# Mutating a minibinder against S-adenosylmethionine decarboxylase proenzyme

The target is S-adenosylmethionine decarboxylase proenzyme from Bacillaceae.

Target sequence: MDTLGHHIVSDLWGCNVRKLINKTYLENELVSAAEKSGATVCGVFFHEFSPQGISGVVILAESHLSVHSFPEHGYASIDIYTCGRHVQPELAIQYLYSSLEAKYNNCRELVRGIKPENV

Starting binder sequence: GRAELDALFDAAYAYIERLYRFMLANLGPRPLVWTVVFQFPSPDPDDDSISDFEQTFSLVDPDQTVAERAAEVEAQYRDAVAGLRAFRARYN

Structure prediction before any mutation:
């Protein structure tokens, strides 16, 4: 039962726009957030969109952490899915809430991986 | 089965307490809203329905003192535990 996945989506509003347009900064901060949670970083992929906005994924041994930034709204959408007892994904969210200087954090979390009886 | 269902409830109680402790570590004035959803299968192997149990921890009033925020989070924790207990009784 300790192996069920925890899937957290976080809406970060009122972020520092200069941070949201900076691909290298976001990459470094998501890697740091993953490490703060106790996860092991395996790789990263970040893409800049025209005219602005960044999507990025950090691949973890325990699954993933992703971001979509919307600088025009001061908004970042964070998605973290982890499994394993050693990982505290809420700490990654806490880190990013602070580092992106967001003014509001609304999270929803789903416990995943429940096997249906009929399969 | 029933053993797996009981383990899911035990995990949900443990995670509610973990979220409670997390909220207590985050009593600063910046708003934080955290909704968790737990999904439970029927204990009857012939019934494949899924039921959700949802709880929200929230700290959104910037004018609360730290002591008031802590008291609010504790009340939310007590409500979450009581709610999960009531939800679980439906499976008896």
């Amino acid at each position: 039962m300790d192996t069920l996945g925890h899937h957290i989506v976080s809406d970060l509003w009122g972020c520092n726009v200069r941070k949201l347009i900076n691909k290298t900064y976001l990459e470094n901060e998501l890697v740091s957030a993953a490490e703060k949670s106790g996860a092991t970083v395996c790789g990263v992929f970040f893409h800049e969109f025209s005219p602005q906005g960044i999507s990025g994924v950090v691949i973890l041994a325990e699954s993933h952490l992703s971001v979509h930034s919307f600088p025009e709204h001061g908004y970042a959408s964070i998605d973290i899915y982890t499994c394993g007892r050693h990982v505290q994904p809420e700490l990654a969210i806490q880190y990013l809430y602070s580092s992106l200087e967001a003014k509001y954090n609304n999270c929803r979390e789903l416990v995943r991986g429940i096997k249906p009886e009929n399969v | 089965g029933r053993a797996e269902l009981d383990a899911l409830f035990d995990a949900a109680y443990a995670y509610i307490e973990r979220l409670y402790r997390f909220m207590l570590a985050n009593l600063g004035p910046r708003p934080l809203v955290w909704t968790v959803v737990f999904q439970f299968p029927s204990p009857d192997p012939d019934d494949d329905s899924i039921s959700d149990f949802e709880q929200t921890f929230s700290l959104v009033d910037p004018d609360q003192t730290v002591a008031e925020r802590a008291a609010e989070v504790e009340a939310q924790y007590r409500d979450a535990v009581a709610g999960l207990r009531a939800f679980r009784a439906r499976y008896n």

All structures and outcomes here are computed predictions, and none has been checked by experiment.

## 1. F22K and W34Y

The starting design is the first incumbent. Its F22, in helix 1, rests against target E90, L91 and Q94. Its W34, in strand 1, touches target I8, E90, I93 and C107 and hydrogen-bonds to E109.

Predicted affinity is far lower, and the mutant cannot be placed reliably on the target. Disturbing two aromatic side chains probably costs important nonpolar contact, though their effects cannot be separated. Neither mutation is kept.

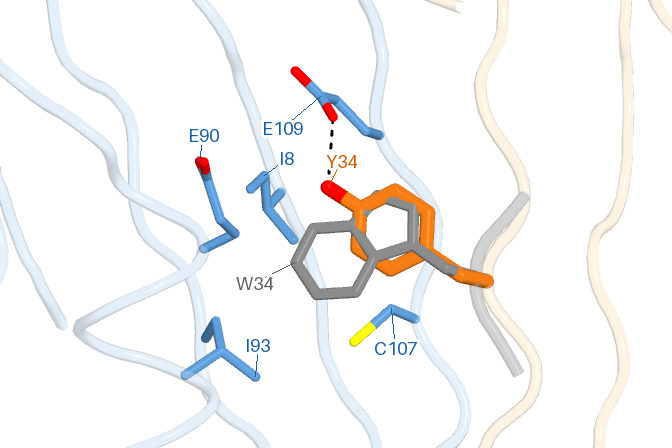
W34Y beside target I8, E90, I93, C107 and E109, with the old side chain gray, the new one orange and target residues blue. Here and below, any dashes link polar atoms that lie close in one sampled model; the text goes by what most predictions agree on, which may be fewer bonds.

## 2. R30F

Binder R30, in a loop, lies against target Y97 and hydrogen-bonds to the backbone of target Y97 and A102.

Computed binding goes down, so arginine stays. F30 touches target K103 instead. Elsewhere, binder G1 gains a backbone hydrogen bond to target E117, and binder P41 leaves target I114. A phenyl ring cannot donate arginine's hydrogen bonds, which is the likely cost.

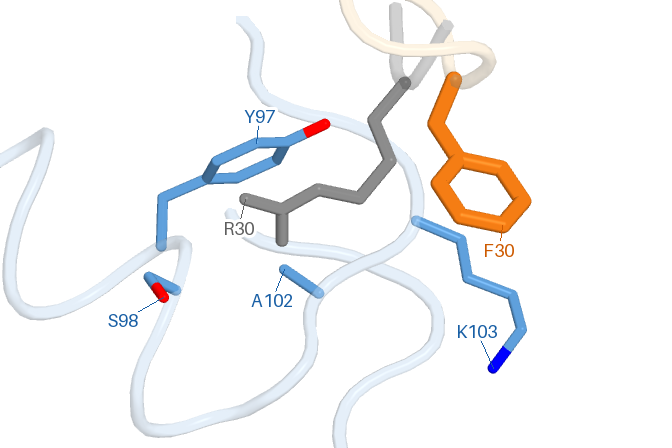
R30F with target Y97, S98, A102 and K103.

## 3. L19F and F22V

Both mutations fall in the binder's first helix, where L19 grazes target E109 and F22 covers target E90, L91 and Q94.

Predicted affinity decreases sharply, and the pair is dropped. F19 finds no lasting partner. V22 still meets target E90 and L91, but both it and binder N26 lose target Q94, and binder V33 loses target N106. Valine may be too short to replace the ring, although L19F could also contribute.

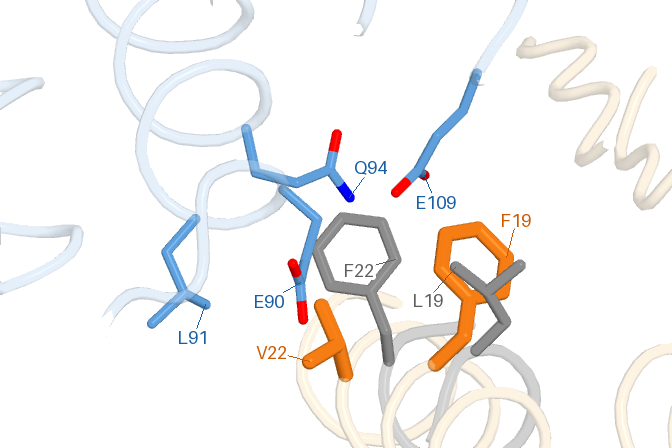
F22V and L19F with target E90, L91, Q94 and E109.

## 4. A7I and F38L

Binder A7, in helix 1, touches target M1, while binder F38, in strand 1, sits against target V111.

The mutant has much lower predicted affinity and is set aside. I7 makes no stable contact, L38 still reaches target V111, and binder P41 loses target I114. Isoleucine may fit poorly where alanine sat, or leucine may fill the ring's space less well.

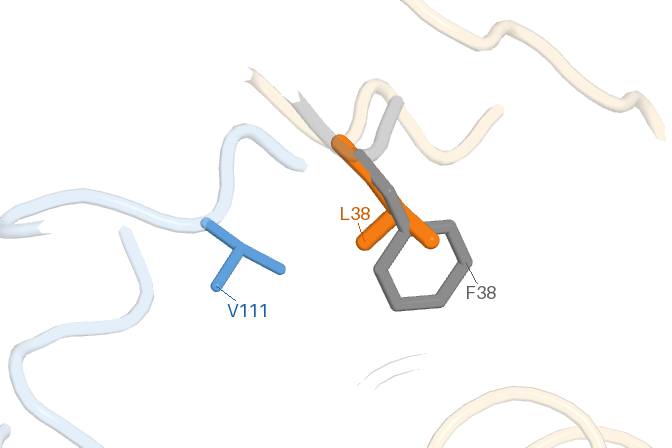
F38L next to target V111.

## 5. F40I and E54W

Binder F40, in strand 1, only brushes target I114. Binder E54, in strand 2, forms a salt bridge with target R108.

With these mutations computed binding goes down, and the incumbent stands. Neither new side chain holds on to the target, while binder T35 and P41 lose target R108 and I114, respectively. Removing the negative charge opposite that arginine is a plausible cause, though it is not tested alone.

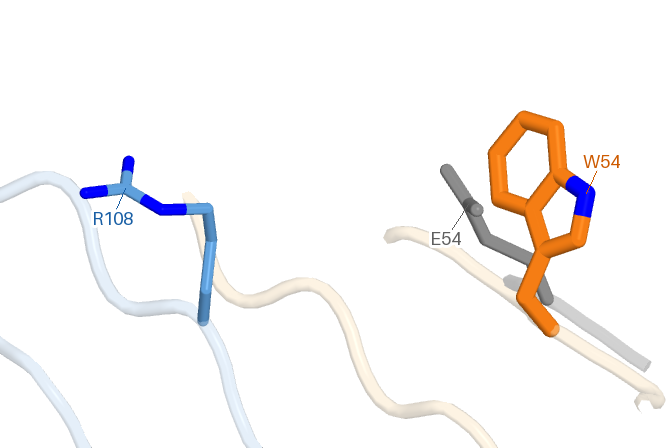
E54W next to target R108.

## 6. Y15R

From helix 1, binder Y15 leans on target H6 and E109 and hydrogen-bonds to the latter.

Predicted affinity increases, and this mutant becomes the incumbent. R15 keeps the contact with target H6 and forms salt bridges with target E90 and E109, while binder N26 loses its packing against target Q94. Arginine's broad, positively charged tip probably suits these neighboring carboxylates better than a neutral hydroxyl does.

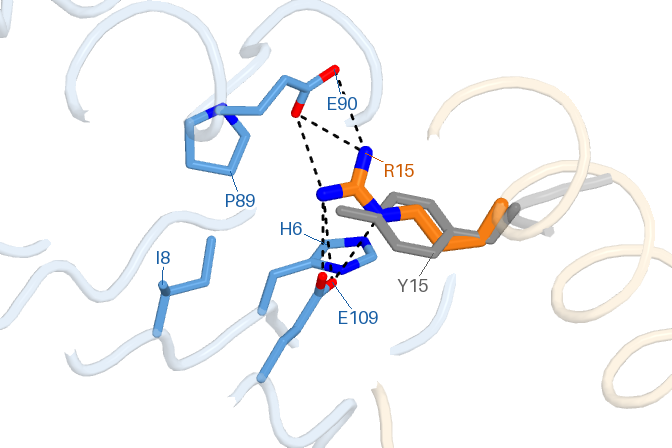
Y15R among target H6, I8, P89, E90 and E109.

## 7. F22N

In the new incumbent, the ring of binder F22 lies across target E90 and Q94.

Computed binding goes down steeply, so phenylalanine stays. N22 only skims those residues. Binder W34 also loses its packing against target E109, though binder R30 picks up target S98. This single mutation suggests that a large nonpolar surface matters here: even polar residues such as glutamate and glutamine have carbon stems for a ring to cover.

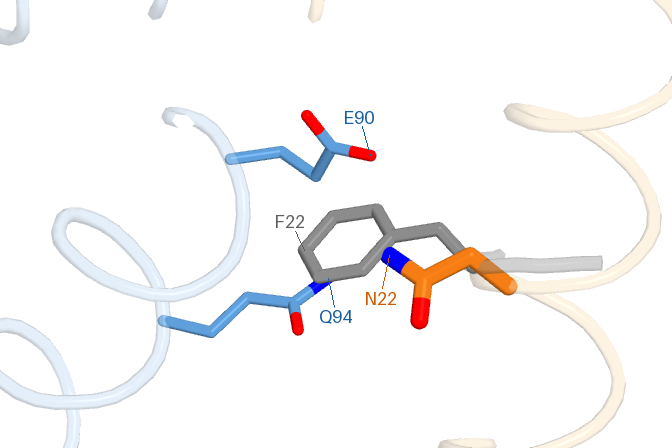
F22N with target E90 and Q94.

## 8. R15Y and L32Y

Binder R15 touches target H6 and pairs with target E90 and E109. Binder L32, in strand 1, rests on target N105.

Predicted affinity is lower, and neither mutation is carried forward. Y15 touches target H6, E109 and V111, with a hydrogen bond to E109 replacing the salt bridges. Y32 keeps target N105, while binder R30 loses its bond to target A102, among other shifts. Undoing Y15R probably explains at least part of the decrease.

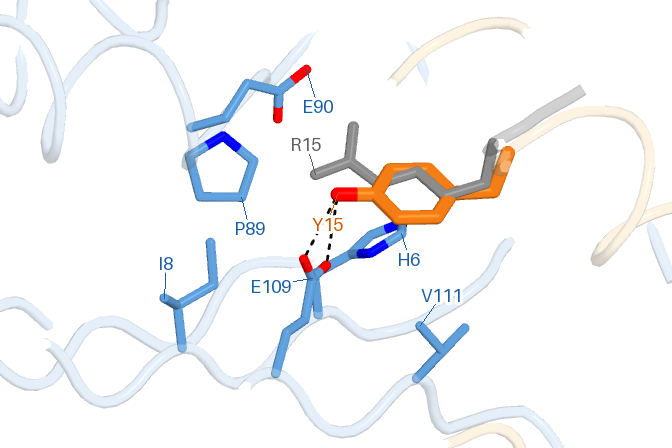
R15Y among target H6, I8, P89, E90, E109 and V111.

## 9. R15F and F38L

This mutant replaces binder R15, the partner of target E90 and E109, and binder F38, which contacts target V111.

There is a large decrease in predicted affinity, leaving the incumbent in place. F15 spreads over target M1, H6, E109 and V111, L38 retains target V111, and binder V36 loses target E109. The wider contact apparently cannot replace the salt bridges, but F38L has now appeared in two steep declines and may share the blame.

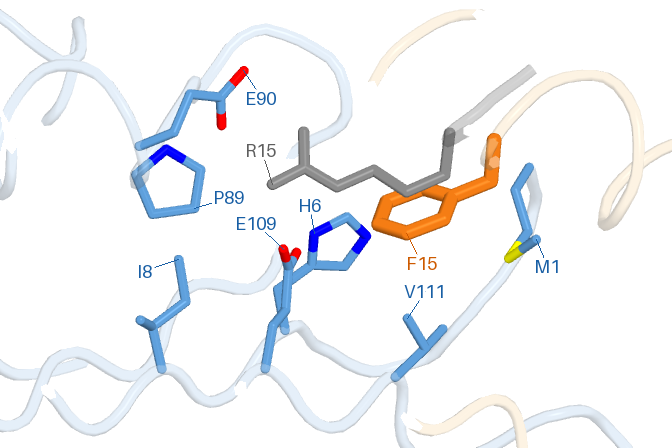
R15F among target M1, H6, I8, P89, E90, E109 and V111.

## 10. V36A

Binder V36 sits midway along strand 1, against target E109.

Predicted affinity is essentially unchanged, and the incumbent keeps valine. A36 still reaches target E109, so a methyl group may suffice. Target V111 loses its backbone hydrogen bond with binder V37 and its contact with binder F38, yet with no evident penalty.

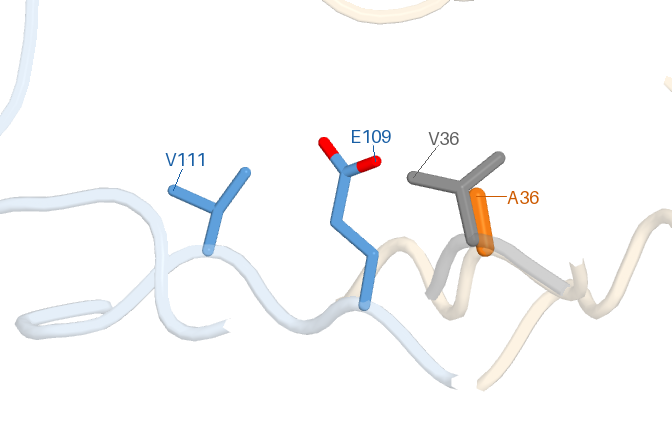
V36A with target E109 and V111.

## 11. A25S and D52E

Binder A25, in helix 1, makes glancing contact with target Q94. Binder D52, in strand 2, has no regular partner on the target.

Computed binding goes up, and both mutations join Y15R in the incumbent. S25 still only grazes target Q94, and E52 makes no lasting contact. One mutation adds a hydroxyl and the other lengthens an acidic side chain, but the contacts do not explain the gain or show which is responsible.

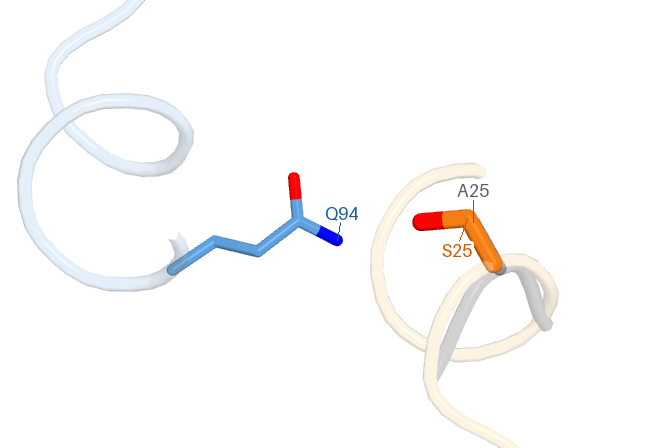
A25S next to target Q94.

## 12. L32A and D48E

Binder L32 lies on target N105, and binder D48, in a loop, just reaches target N118.

Predicted affinity is far lower, and the mutant is discarded. A32 only brushes target Y97 and N105, and E48 has no stable contact. Binder N26 trades its hydrogen bond to target Q94 for simple packing, among other shifts. Trimming leucine may leave a gap beside the strand, though D48E cannot be ruled out.

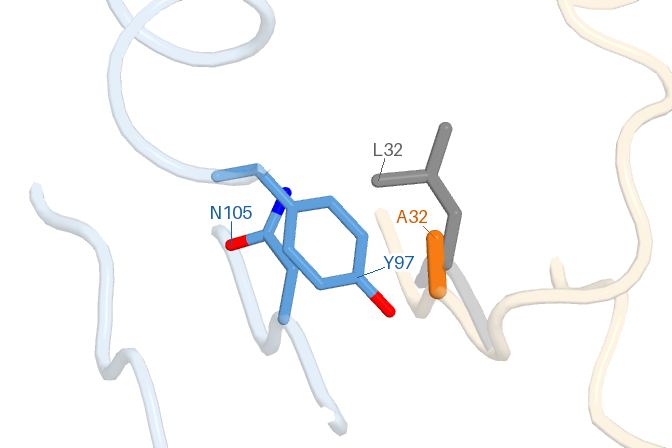
L32A with target Y97 and N105.

## 13. R15K and E54A

Both binder residues make salt bridges: R15 with target E90 and E109, and E54 with target R108.

Predicted affinity decreases, so both stay as they are. K15 preserves the salt bridges and the contact with target H6, whereas A54 loses touch with the target. As with E54W, the missing charge pair is a likely cause, although lysine could also be an imperfect substitute for arginine.

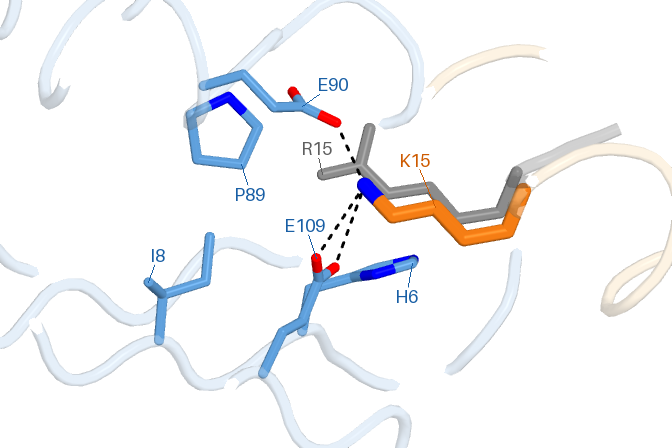
R15K among target H6, I8, P89, E90 and E109.

## 14. D48P and Q55A

Binder D48 lightly touches target N118 from its loop, while binder Q55, in strand 2, makes no consistent target contact.

Predicted affinity is higher, and the incumbent takes on both mutations. Neither P48 nor A55 steadily engages the target, so the contacts offer no explanation. Proline might stiffen the loop in a useful shape, but that is conjecture, and Q55A may matter too.

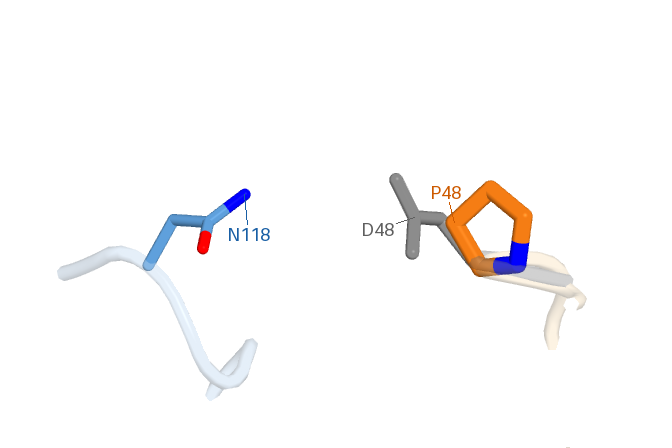
D48P next to target N118.

## 15. R15F and R30H

Two binder arginines change together. R15 bridges target E90 and E109, and R30 hydrogen-bonds to the target backbone at Y97 and A102.

Computed binding goes down by a wide margin, and the incumbent holds. No dependable bound arrangement emerges, so new contacts cannot be assigned. Phenylalanine lacks arginine's charge and histidine lacks its reach, which may weaken two separate attachment points at once.

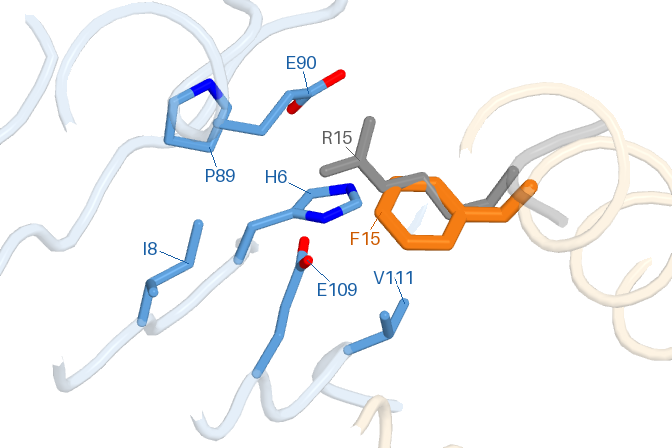
R15F with target H6, I8, P89, E90, E109 and V111.

## 16. F22I and V37F

Binder F22 covers target E90 and Q94. Binder V37, in strand 1, touches target L110 and shares backbone hydrogen bonds with target E109 and V111.

Predicted affinity decreases greatly, and both mutations are rejected. I22 retains only target E90. F37 keeps the backbone bonds but swaps target L110 for R108, which loses its contact with binder T35 and its salt bridge with binder E54. The new ring may displace that arginine, while the loss of F22 probably hurts again.

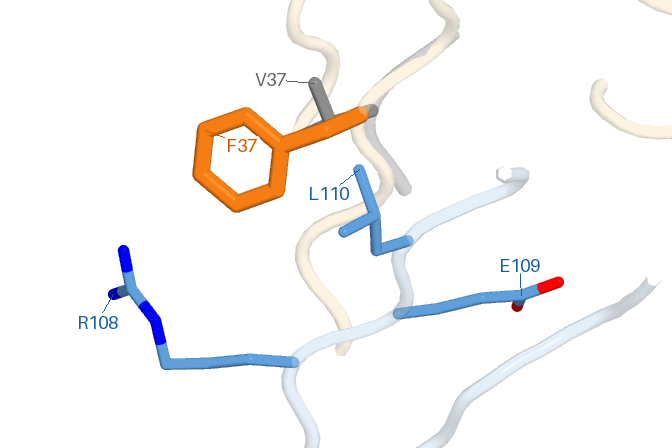
V37F with target R108, E109 and L110.

## 17. L32Y

In the current incumbent, binder L32 nestles against target Y97 and N105.

On its own, this mutation gives lower predicted affinity, so leucine remains. Y32 touches the same target residues, and binder F22 even gains target L91. The contacts do not account for the decrease; a rigid ring may simply fit less comfortably than leucine.

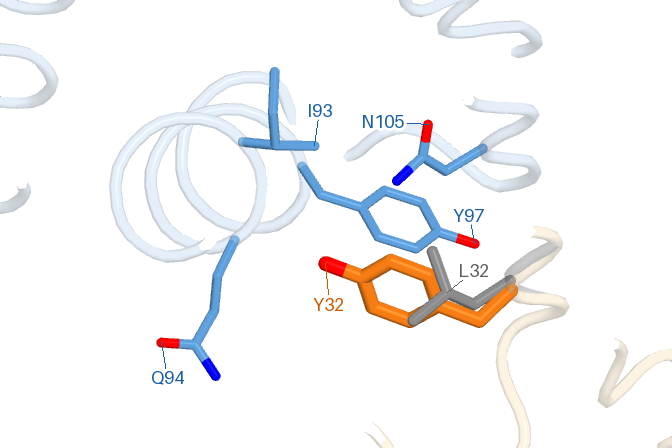
L32Y with target I93, Q94, Y97 and N105.

## 18. R18A

Binder R18, in helix 1, forms a salt bridge with target E90 in the starting design. In the incumbent it only skims target V87, Q88 and E90.

Computed binding stays about level, and the mutation is not adopted. A18 has no persistent target contact. With binder R15 already paired with target E90, a second arginine probably adds little.

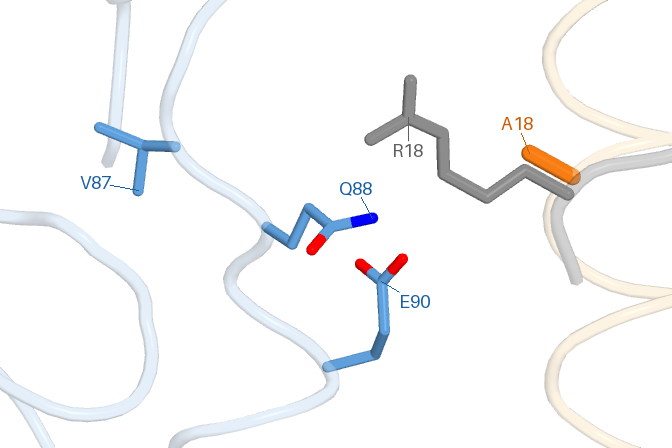
R18A with target V87, Q88 and E90.

## The resulting design

The best design is mutant 14, which carries Y15R, A25S, D48P, D52E and Q55A. Its predicted affinity is far higher than that of the starting binder, and its interface is modelled with confidence.

Final binder sequence: GRAELDALFDAAYARIERLYRFMLSNLGPRPLVWTVVFQFPSPDPDDPSISEFEATFSLVDPDQTVAERAAEVEAQYRDAVAGLRAFRARYN

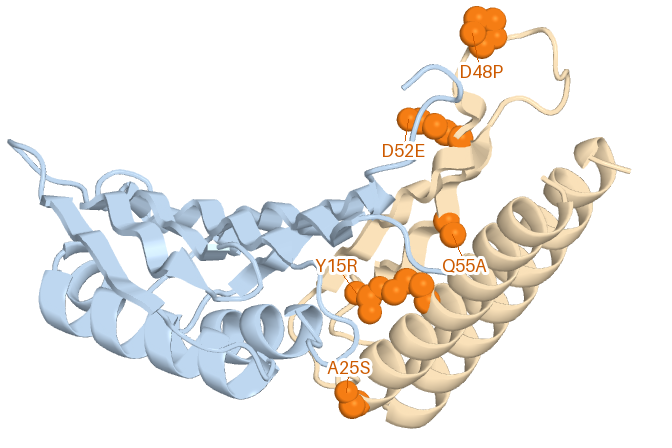
The whole final complex, with the target pale blue, the binder pale orange and side chains that differ from the start as orange spheres.

## What this target wants from a binder

The predictions favor a binder that pairs with the target's strand, with backbone hydrogen bonds running from binder P31, V33, T35 and V37 to target N105, C107, E109 and V111. Along this stretch they favor leucine over tyrosine at binder position 32, while position 36 tolerates alanine. Binder W34, V37 and F38 supply nonpolar contact with target residues including I8, I93, L110 and V111. They appear worth keeping, though each is changed only alongside another mutation.

Around the strand, the predictions favor arginine at binder position 15, facing target E90 and E109, and phenylalanine at position 22, covering target E90 and Q94. They also favor arginine at binder position 30 to bond with the target backbone and, less certainly, glutamate at position 54 opposite target R108. Binder S25 with E52, and P48 with A55, raise predicted affinity as pairs, for reasons the contacts do not reveal.

The predictions argue against aromatic replacements for binder R15 or R30, and against smaller or polar replacements for F22. Evidence from paired mutations also discourages alanine at binder position 32, a bulky ring at 37, leucine at 38 and loss of the negative charge at 54.